Mutations in a minibinder designed against dihydrolipoamide dehydrogenase

The starting design was a 75-residue minibinder with no reliable modelled position on its target, dihydrolipoamide dehydrogenase from Zhouia amylolytica (possibly a single domain of it). All structures and binding effects described here were predicted by computation, and none was measured.

Target sequence: MKKLFYLVVFSFVIISCEGEQGPPGQDGQDGQDGQMIKPQAVEVTVDLRGVNGYYEFLEYPDGVSVEESDVIMAFQKVVYGVNGEYIWEPLPRILFGNSYTYSYLYDYDPAVISFFIDGSNDWRSHMTEEMNAGLIFRYVIIPTELIQGVDTTNYDSIMQTLNIKEIKSLN

Starting design: RIRRYTMEVPTDDNGDDPRLILVIVEVNEDPGNLRVSLVTAYDPDGDDDPFDDPAVRRDLRPLMREIVRELKKER

Computed backbone of the complex, before any changes:
């Protein structure tokens, strides 16, 4: 097990996205387009290699809008077993080598989300193909109205609490 | 495809000339999947790795955001 990273956690109580009718100002519409307050999840595969400075910048996929007040939580797929078992670890994900650290990180605004690696000491000289290529991230866009009560450090908790059933895939 | 940009990074001192950083990007322009990858950034007048400068890392993100916005309009 990794025993090495530290994470800042926000916990909020929250409402799932829903298919029910008729909040106020939603009248006569079909119930789906009029909302609205709907979290979205996106999966992306990226390479963070020395040739791209360990940075990747992506537009959001068609049909996904990010407002300045939205919160994005990002997670990395980490395979830990020989049979392909995996978990979703939250970013920032901080890893320790013998004499260096490196971290998988993200940043966003309404136009762009980025993923990158940063670290300490000579971390770049320790990077391998497995650390840099075919990296699988998921990010969840949470409207500020839904953030309260969500355990944002736990992927399964986010997906269950917000009732997210579809994950849009890039690549 | 490869695109080249110049980024001006202000110094802390008011009135000093900004640092000029050359930024090289690779653009993948699939429909609905625009992706801009940073290839490198360097200071043509300096010996240092610009990625060691926090101000360069800070300003790189708005530049990359604007590049993505501009390329999206071109499509």
């Amino acid at each position: 097990m990794k025993k090495l990273f530290y994470l800042v956690v926000f916990s909020f109580v929250i409402i799932s996205c829903e298919g029910e009718q008729g909040p106020p100002g939603q009248d006569g519409q079909d119930g789906q387009d009029g909302q609205m307050i709907k979290p979205q999840a996106v999966e992306v595969t990226v390479d963070l290699r020395g040739v791209n400075g360990y940075y990747e910048f992506l537009e959001y996929p068609d049909g996904v809008s990010v407002e300045e007040s939205d919160v994005i939580m990002a997670f990395q797929k980490v395979v830990y077993g020989v049979n392909g078992e995996y978990i979703w670890e939250p970013l920032p994900r901080i890893l320790f080598g013998n004499s260096y650290t490196y971290s998988y990180l993200y940043d966003y605004d309404p136009a762009v989300i980025s993923f990158f690696i940063d670290g300490s000491n000579d971390w770049r000289s320790h990077m391998t193909e497995e650390m840099n290529a075919g990296l699988i991230f998921r990010y969840v866009i949470i409207p500020t109205e839904l953030i309260q009560g969500v355990d944002t450090t736990n992927y399964d908790s986010i997906m269950q609490t917000l009732n997210i059933k579809e994950i849009k895939s890039l690549n | 495809r490869i695109r080249r940009y110049t980024m001006e990074v202000p110094t802390d001192d008011n009135g000093d000339d900004p640092r000029l950083i050359l930024v090289i990007v690779e653009v993948n322009e699939d429909p609905g999947n625009l992706r801009v990858s940073l290839v490198t950034a360097y200071d043509p007048d300096g010996d240092d790795d610009p990625f060691d400068d926090p101000a360069v890392r800070r300003d790189l993100r708005p530049l990359m955001r604007e590049i993505v916005r501009e390329l999206k309009k071109e499509r």

Each round mutated the best design so far, called the parent. Mutated positions belong to the binder, and the partners named for them belong to the target.

The first round put leucine in place of both Phe51, in a loop, and Met64, in the helix; neither had assignable contacts. The variant's predicted affinity increased, and it became the parent. Leu51 rested against target Asn52 and Leu64 against target Phe57. Compact, branched side chains may have fitted better, though their contributions could not be separated.

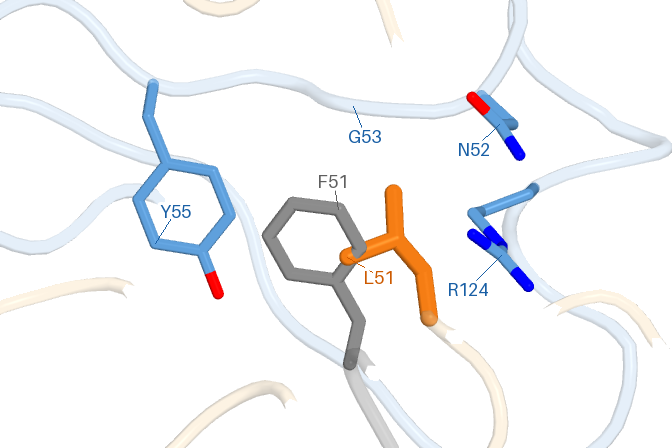
Leucine in place of Phe51 near target Asn52, Tyr55 and Arg124, with the old side chain gray, the new one orange and target residues blue. In every panel, a dashed line is a polar contact in that particular model; the text counts only contacts that most of the models share.

Round two introduced serine in place of Leu34, glutamate in place of Arg35, valine in place of Ser37 and tyrosine in place of Arg57. The first three, on the third strand, had bonded to target Glu59 and Glu56, while Arg57 paired with Asp118. Predicted affinity declined sharply, and no defined pose remained. Losing partners for acidic residues, and adding an acid beside Glu56, probably contributed.

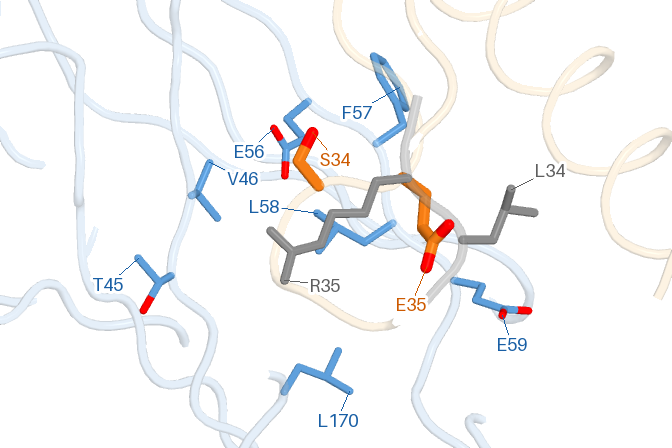
Glutamate in place of Arg35 and serine in place of Leu34, overlaid on the parent's pose near target Glu56, Leu58 and Glu59.

Round three tested glutamine in place of Asn33, isoleucine in place of Ala41 and Arg75, and phenylalanine in place of Leu64. Asn33 had grazed the target, Ala41's backbone bonded to Asn52, Arg75 paired with Glu59 and Leu64 touched Phe57. The computed effect on binding was strongly unfavorable. The placement became uncertain, perhaps through added bulk or the lost salt bridge.

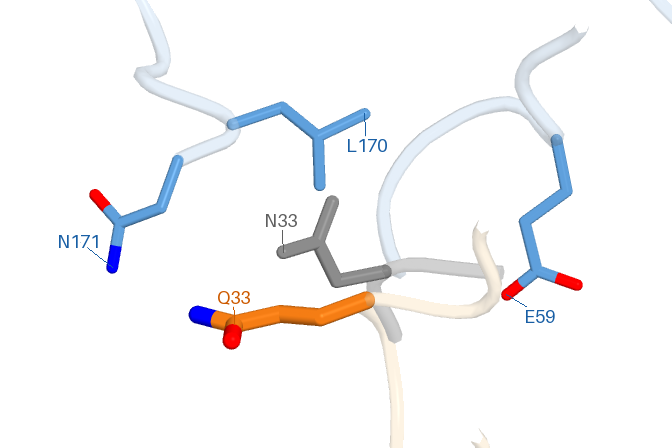
Glutamine in place of Asn33 near target Glu59, Leu170 and Asn171.

Round four placed phenylalanine at Leu34, leucine at Val36, valine at Ala41 and asparagine at Arg61. The three strand residues had made backbone hydrogen bonds to target Glu59, Phe57 and Asn52; Arg61 lay against Tyr55, Phe57 and Phe116 and paired with Asp107. This binder was predicted to bind far more weakly than the parent. It had no settled position, possibly because larger side chains disturbed the strand or asparagine could not replace arginine's reach and charge.

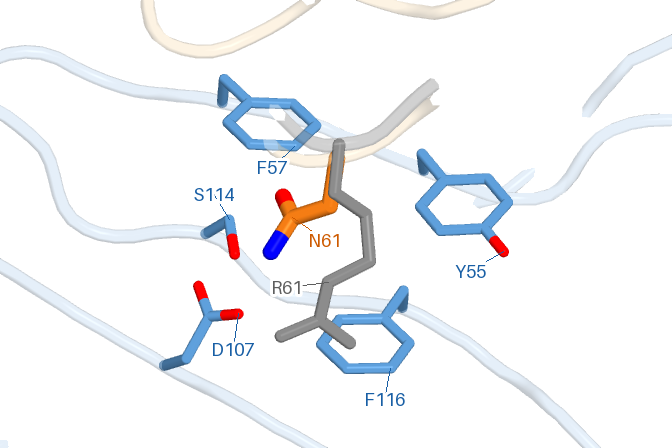
Asparagine in place of Arg61, overlaid on the parent's pose near target Tyr55, Asp107 and Phe116.

Round five used lysine in place of Arg65, a helix residue that touched target Phe57 and paired with Asp107 and Asp109. The swap left a stronger predicted binder, which became the parent. Lysine retained Phe57 and Asp107 but not Asp109, so the contacts did not explain the gain.

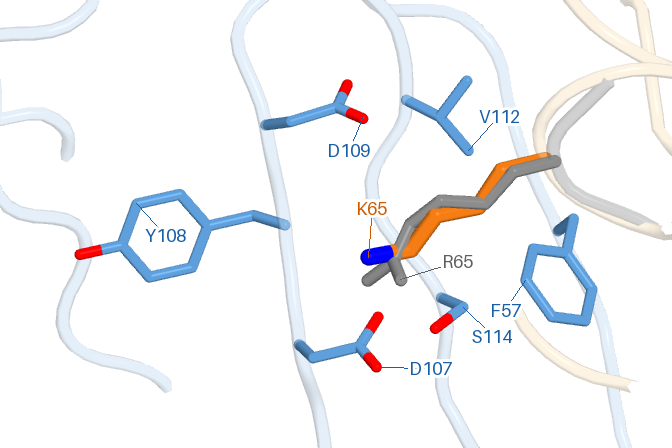
Lysine in place of Arg65 near target Phe57, Asp107 and Asp109.

Round six combined tyrosine in place of Thr11, aspartate in place of Leu51, serine in place of Arg57 and tryptophan in place of Arg61. Thr11 had no regular partner, Leu51 touched target Asn52 and Arg124, and the arginines paired with Asp118 and Asp107. The variant's predicted affinity decreased greatly. No reliable pose emerged, plausibly because the helix lost positive charges facing acidic residues.

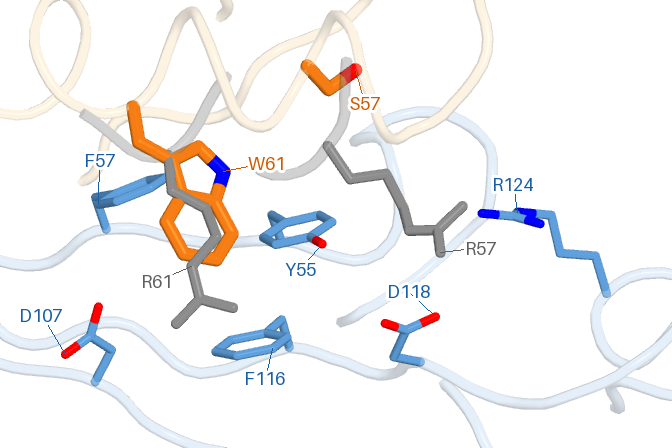
Tryptophan in place of Arg61 and serine in place of Arg57 near target Tyr55, Asp107, Phe116 and Asp118.

Round seven put glutamate in place of Asp49, which hydrogen-bonded to target Asn52, and lysine in place of Arg61, the partner of Tyr55, Phe116 and Asp107. Modelled affinity declined steeply, and the binder lost its defined position. Both charges were preserved, suggesting that side-chain length or shape mattered.

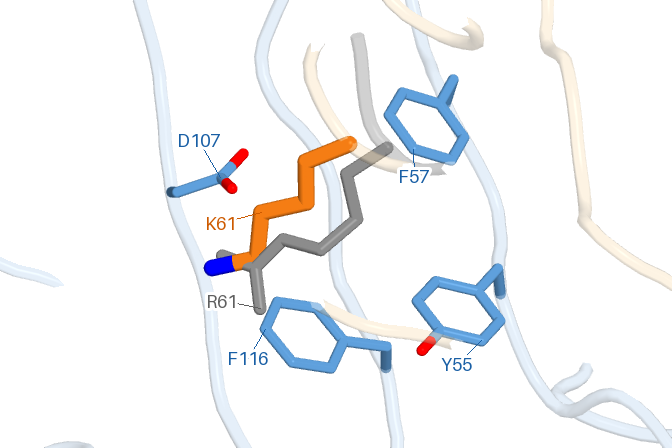
Lysine in place of Arg61, overlaid on the parent's pose near target Tyr55, Asp107 and Phe116.

Round eight restored phenylalanine in place of Leu51, with serine in place of Arg57, arginine in place of Leu64 and asparagine in place of Arg69. These residues had contacted target Asn52, Asp118, Phe57 and Asp109, respectively. The prediction for binding was highly unfavorable, with no dependable pose. A charge at the nonpolar Phe57 contact was one possible cause among several.

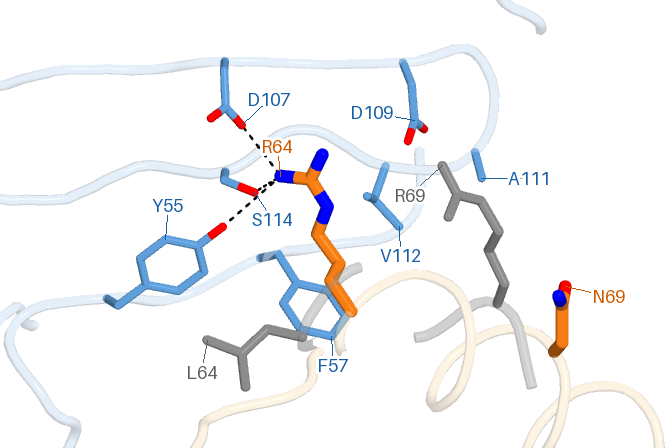
Arginine in place of Leu64 and asparagine in place of Arg69 near target Phe57, Asp109 and Ala111.

Round nine tested only alanine in place of Ser37, which hydrogen-bonded to target Glu56. This binder was expected to bind much more weakly than the parent and could not be placed with confidence. As only a hydroxyl was removed, that bond probably helped anchor this pose.

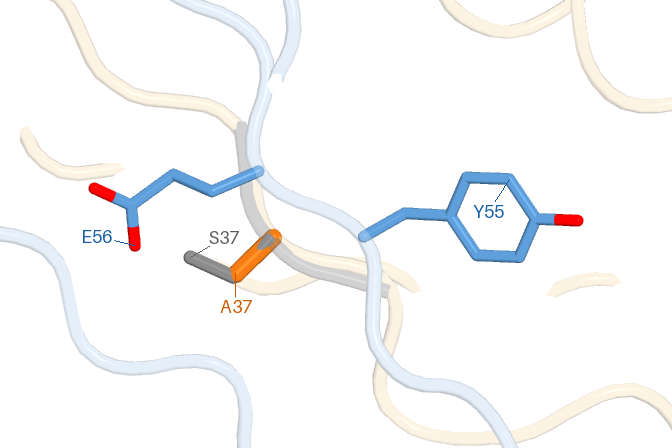
Alanine in place of Ser37, overlaid on the parent's pose near target Tyr55 and Glu56.

Round ten introduced aspartate in place of Asn14, methionine in place of Leu38, glutamine in place of Leu51 and lysine in place of Arg75. Asn14 had no lasting contact; Leu38 lay against target Gly53 and Tyr55, Leu51 against Asn52, and Arg75 paired with Glu59. The swaps left a far weaker predicted binder with an unresolved position. Replacing the leucines may have loosened packing.

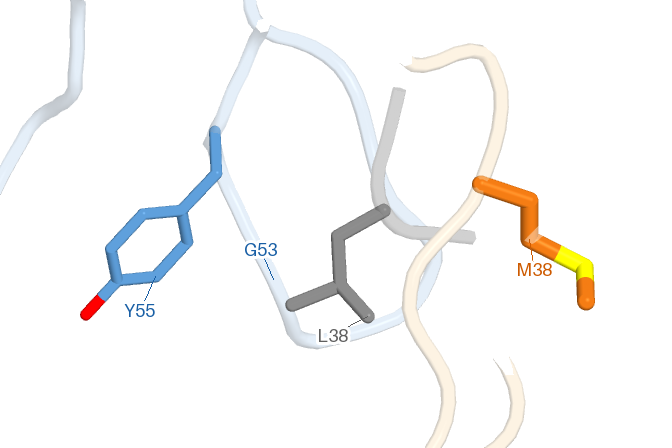
Methionine in place of Leu38, overlaid on the parent's pose near target Gly53 and Tyr55.

Round eleven put tyrosine in place of Val36, whose backbone paired with target Phe57, and leucine in place of Arg61, which bridged to Asp107. The variant's computed affinity decreased substantially, and no firm pose was found. Tyrosine may have crowded the strand, and leucine could not form the salt bridge.

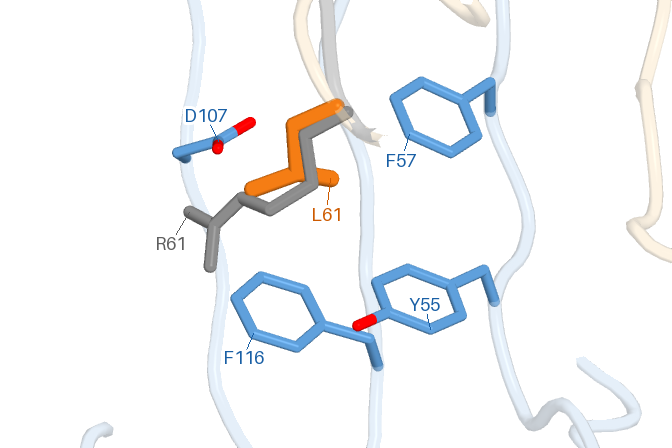
Leucine in place of Arg61, overlaid on the parent's pose near target Tyr55, Asp107 and Phe116.

Round twelve again used lysine in place of Arg61, now with glycine in place of Arg69, which had paired with target Asp109 and touched Ala111. Predicted affinity held about steady, and the parent was kept. Lys61 retained Asp107 but lost the aromatic packing, Gly69 had no steady partner, and binder Arg57 released Asp118. These contacts thus seemed dispensable here, pointing to glutamate at 49 as the likelier problem in round seven.

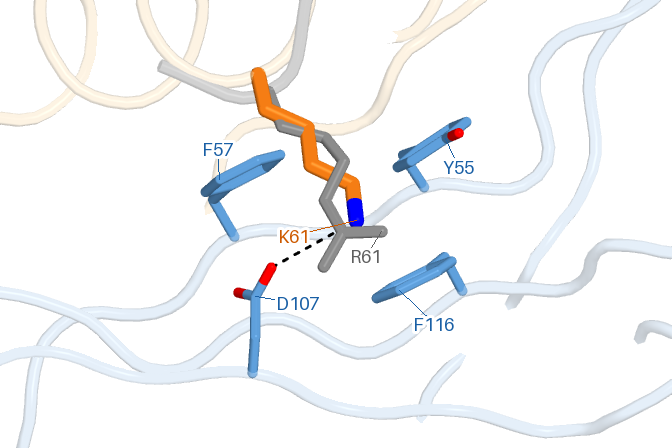
Lysine in place of Arg61 near target Tyr55, Asp107 and Phe116.

Round thirteen placed alanine at Thr11, tryptophan at Asp12, arginine at Val36 and glutamine at Ala41. Only the last two had steady contacts, through backbone bonds to target Phe57 and Asn52. The modelled effect on binding was very unfavorable, leaving the placement unclear. Enlarging these strand residues may again have hindered backbone pairing.

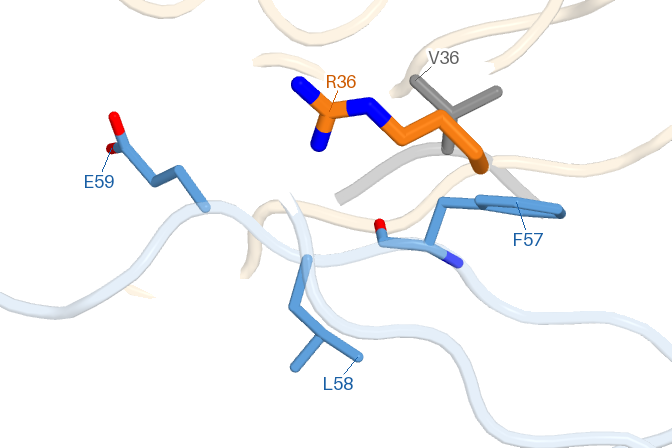
Arginine in place of Val36, overlaid on the parent's pose near target Phe57, Leu58 and Glu59.

Round fourteen tested methionine in place of Ser37, the hydrogen-bond partner of target Glu56. This binder was predicted to bind far more weakly than the parent and lacked a defined pose. Like alanine, methionine offered no hydroxyl, supporting a role for that bond in this arrangement.

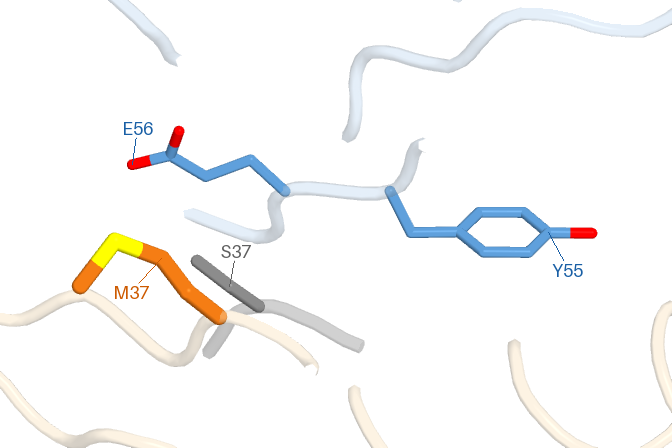
Methionine in place of Ser37 near target Tyr55 and Glu56.

Round fifteen combined serine in place of Arg35, phenylalanine in place of Val68, lysine in place of Arg69 and arginine in place of Lys72. Arg35 had paired with target Glu56, Val68 touched Phe57 and Val112, Arg69 paired with Asp109, and Lys72 only brushed Glu59 and Ala111. The swaps left a stronger predicted binder, which became the parent. In a shifted pose, Phe68 extended its packing to Leu58 and Glu59, Lys69 kept Asp109, and Arg72 formed a salt bridge with Glu59. Better helix contacts apparently outweighed the loss of those at binder position 35 and of Leu34's backbone bonds.

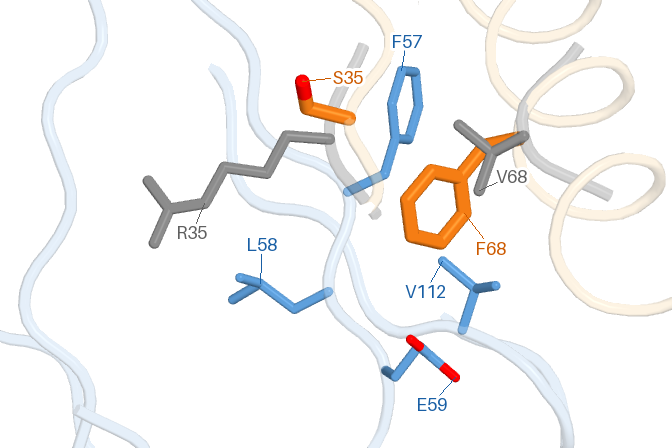
Phenylalanine in place of Val68 and serine in place of Arg35, with the old binder overlaid on the new pose near target Phe57, Glu59 and Val112.

Round sixteen introduced isoleucine in place of Val25 and Val27, alanine in place of Asn28 and arginine in place of Leu38. Only Leu38 had steady contacts, with target Gly53 and Tyr55. The variant's predicted affinity increased, and it was carried forward. The pose moved again: Ile27 reached Phe57, Arg38 lay against Val51, and binder Val36 gained Asn52, Tyr55 and a backbone bond to Glu56, while Lys65 left Phe57 and Asp109. Fuller packing around the target's aromatic residues may have accounted for the gain.

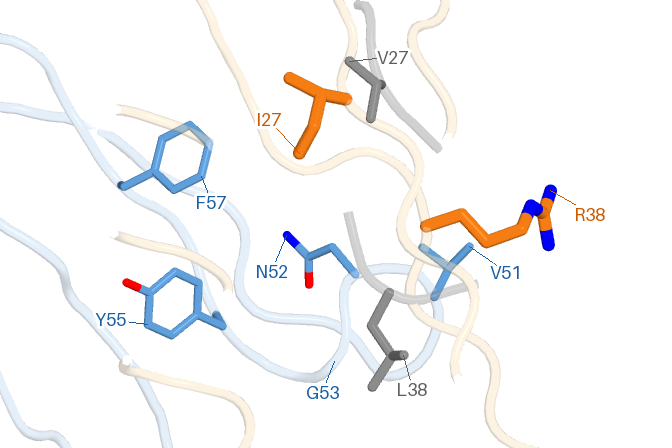
Arginine in place of Leu38 and isoleucine in place of Val27 near target Val51, Tyr55 and Phe57.

Round seventeen put arginine in place of Asn33, which had no regular partner, and alanine in place of Ser37, which now only skimmed target Val51 and Asn52. Computed affinity was essentially unchanged, and the parent was kept. Both new residues made only glancing contact. Unlike in round nine, Ser37 no longer bonded to Glu56, which probably made its hydroxyl expendable.

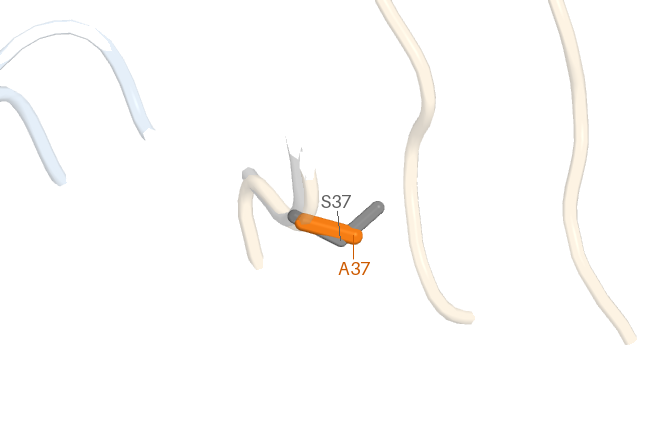
Alanine in place of Ser37, with no target residue near enough to be drawn.

Round eighteen tested valine in place of Glu8, glutamine in place of Leu51, asparagine in place of Arg57 and glutamate in place of Leu64. Glu8 had no steady contact, Leu51's backbone bonded to target Arg124, Arg57 engaged Asp118, Gly119 and Trp123, and Leu64 lay against Tyr55 and Phe57. The predicted effect was strongly unfavorable, and no reliable pose survived. An acid against aromatic rings and the loss of Arg57's contacts were plausible causes.

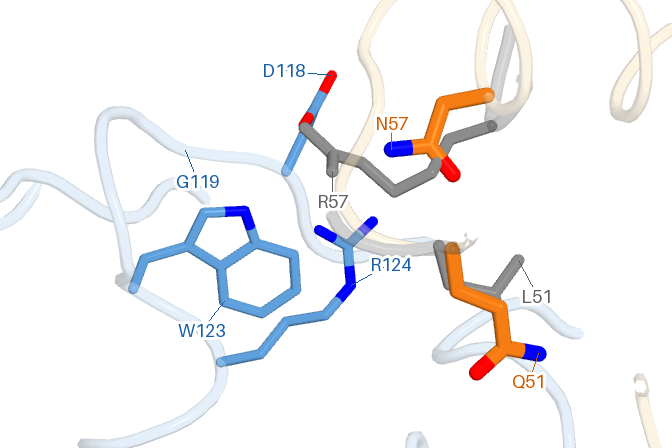
Asparagine in place of Arg57 and glutamine in place of Leu51 near target Asp118, Gly119, Trp123 and Arg124.

The best design came from round sixteen and carried the mutations of rounds one, five, fifteen and sixteen. It had a confidently modelled interface and was predicted to bind far better than the start.

Final design: RIRRYTMEVPTDDNGDDPRLILVIIEIAEDPGNLSVSRVTAYDPDGDDDPLDDPAVRRDLRPLLKEIFKELRKER

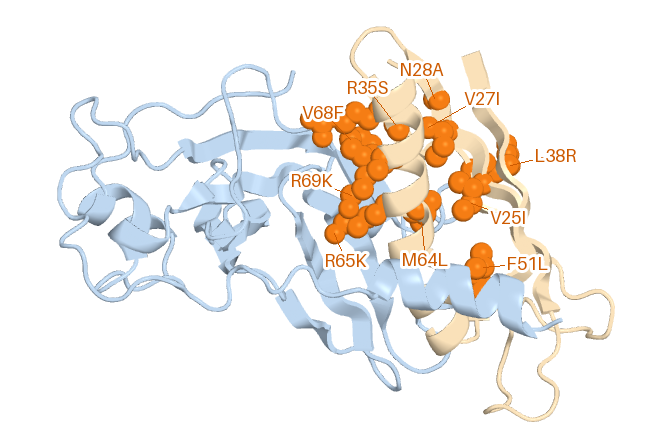
The final complex, with the target pale blue, the binder pale orange and side chains differing from the start as orange spheres.

Overall, the predictions favored nonpolar side chains over target Tyr55, Phe57 and Val112, supplied by binder Ile27, Val36, Leu64 and Phe68. They also favored a basic helix face, with Arg57 and Arg61 meeting target Asp118, Lys65 meeting Asp107, Lys69 meeting Asp109 and Arg72 meeting Glu59, although the charge at 69 appeared optional in an earlier pose. Binder Val36 and Val39 provided backbone hydrogen bonds along the strand, while Asp49, Asp52 and the Leu51 backbone held target Arg124.

The predictions disfavored variants with larger residues at binder positions 36 or 41, a charge at 64, no positive charge at 57 or 61, or a replacement for Leu51, though these changes always came with others. The clearest single-position lesson depended on the pose: the models favored keeping the Ser37 hydroxyl while it bonded to target Glu56, and tolerated its loss once the binder had shifted.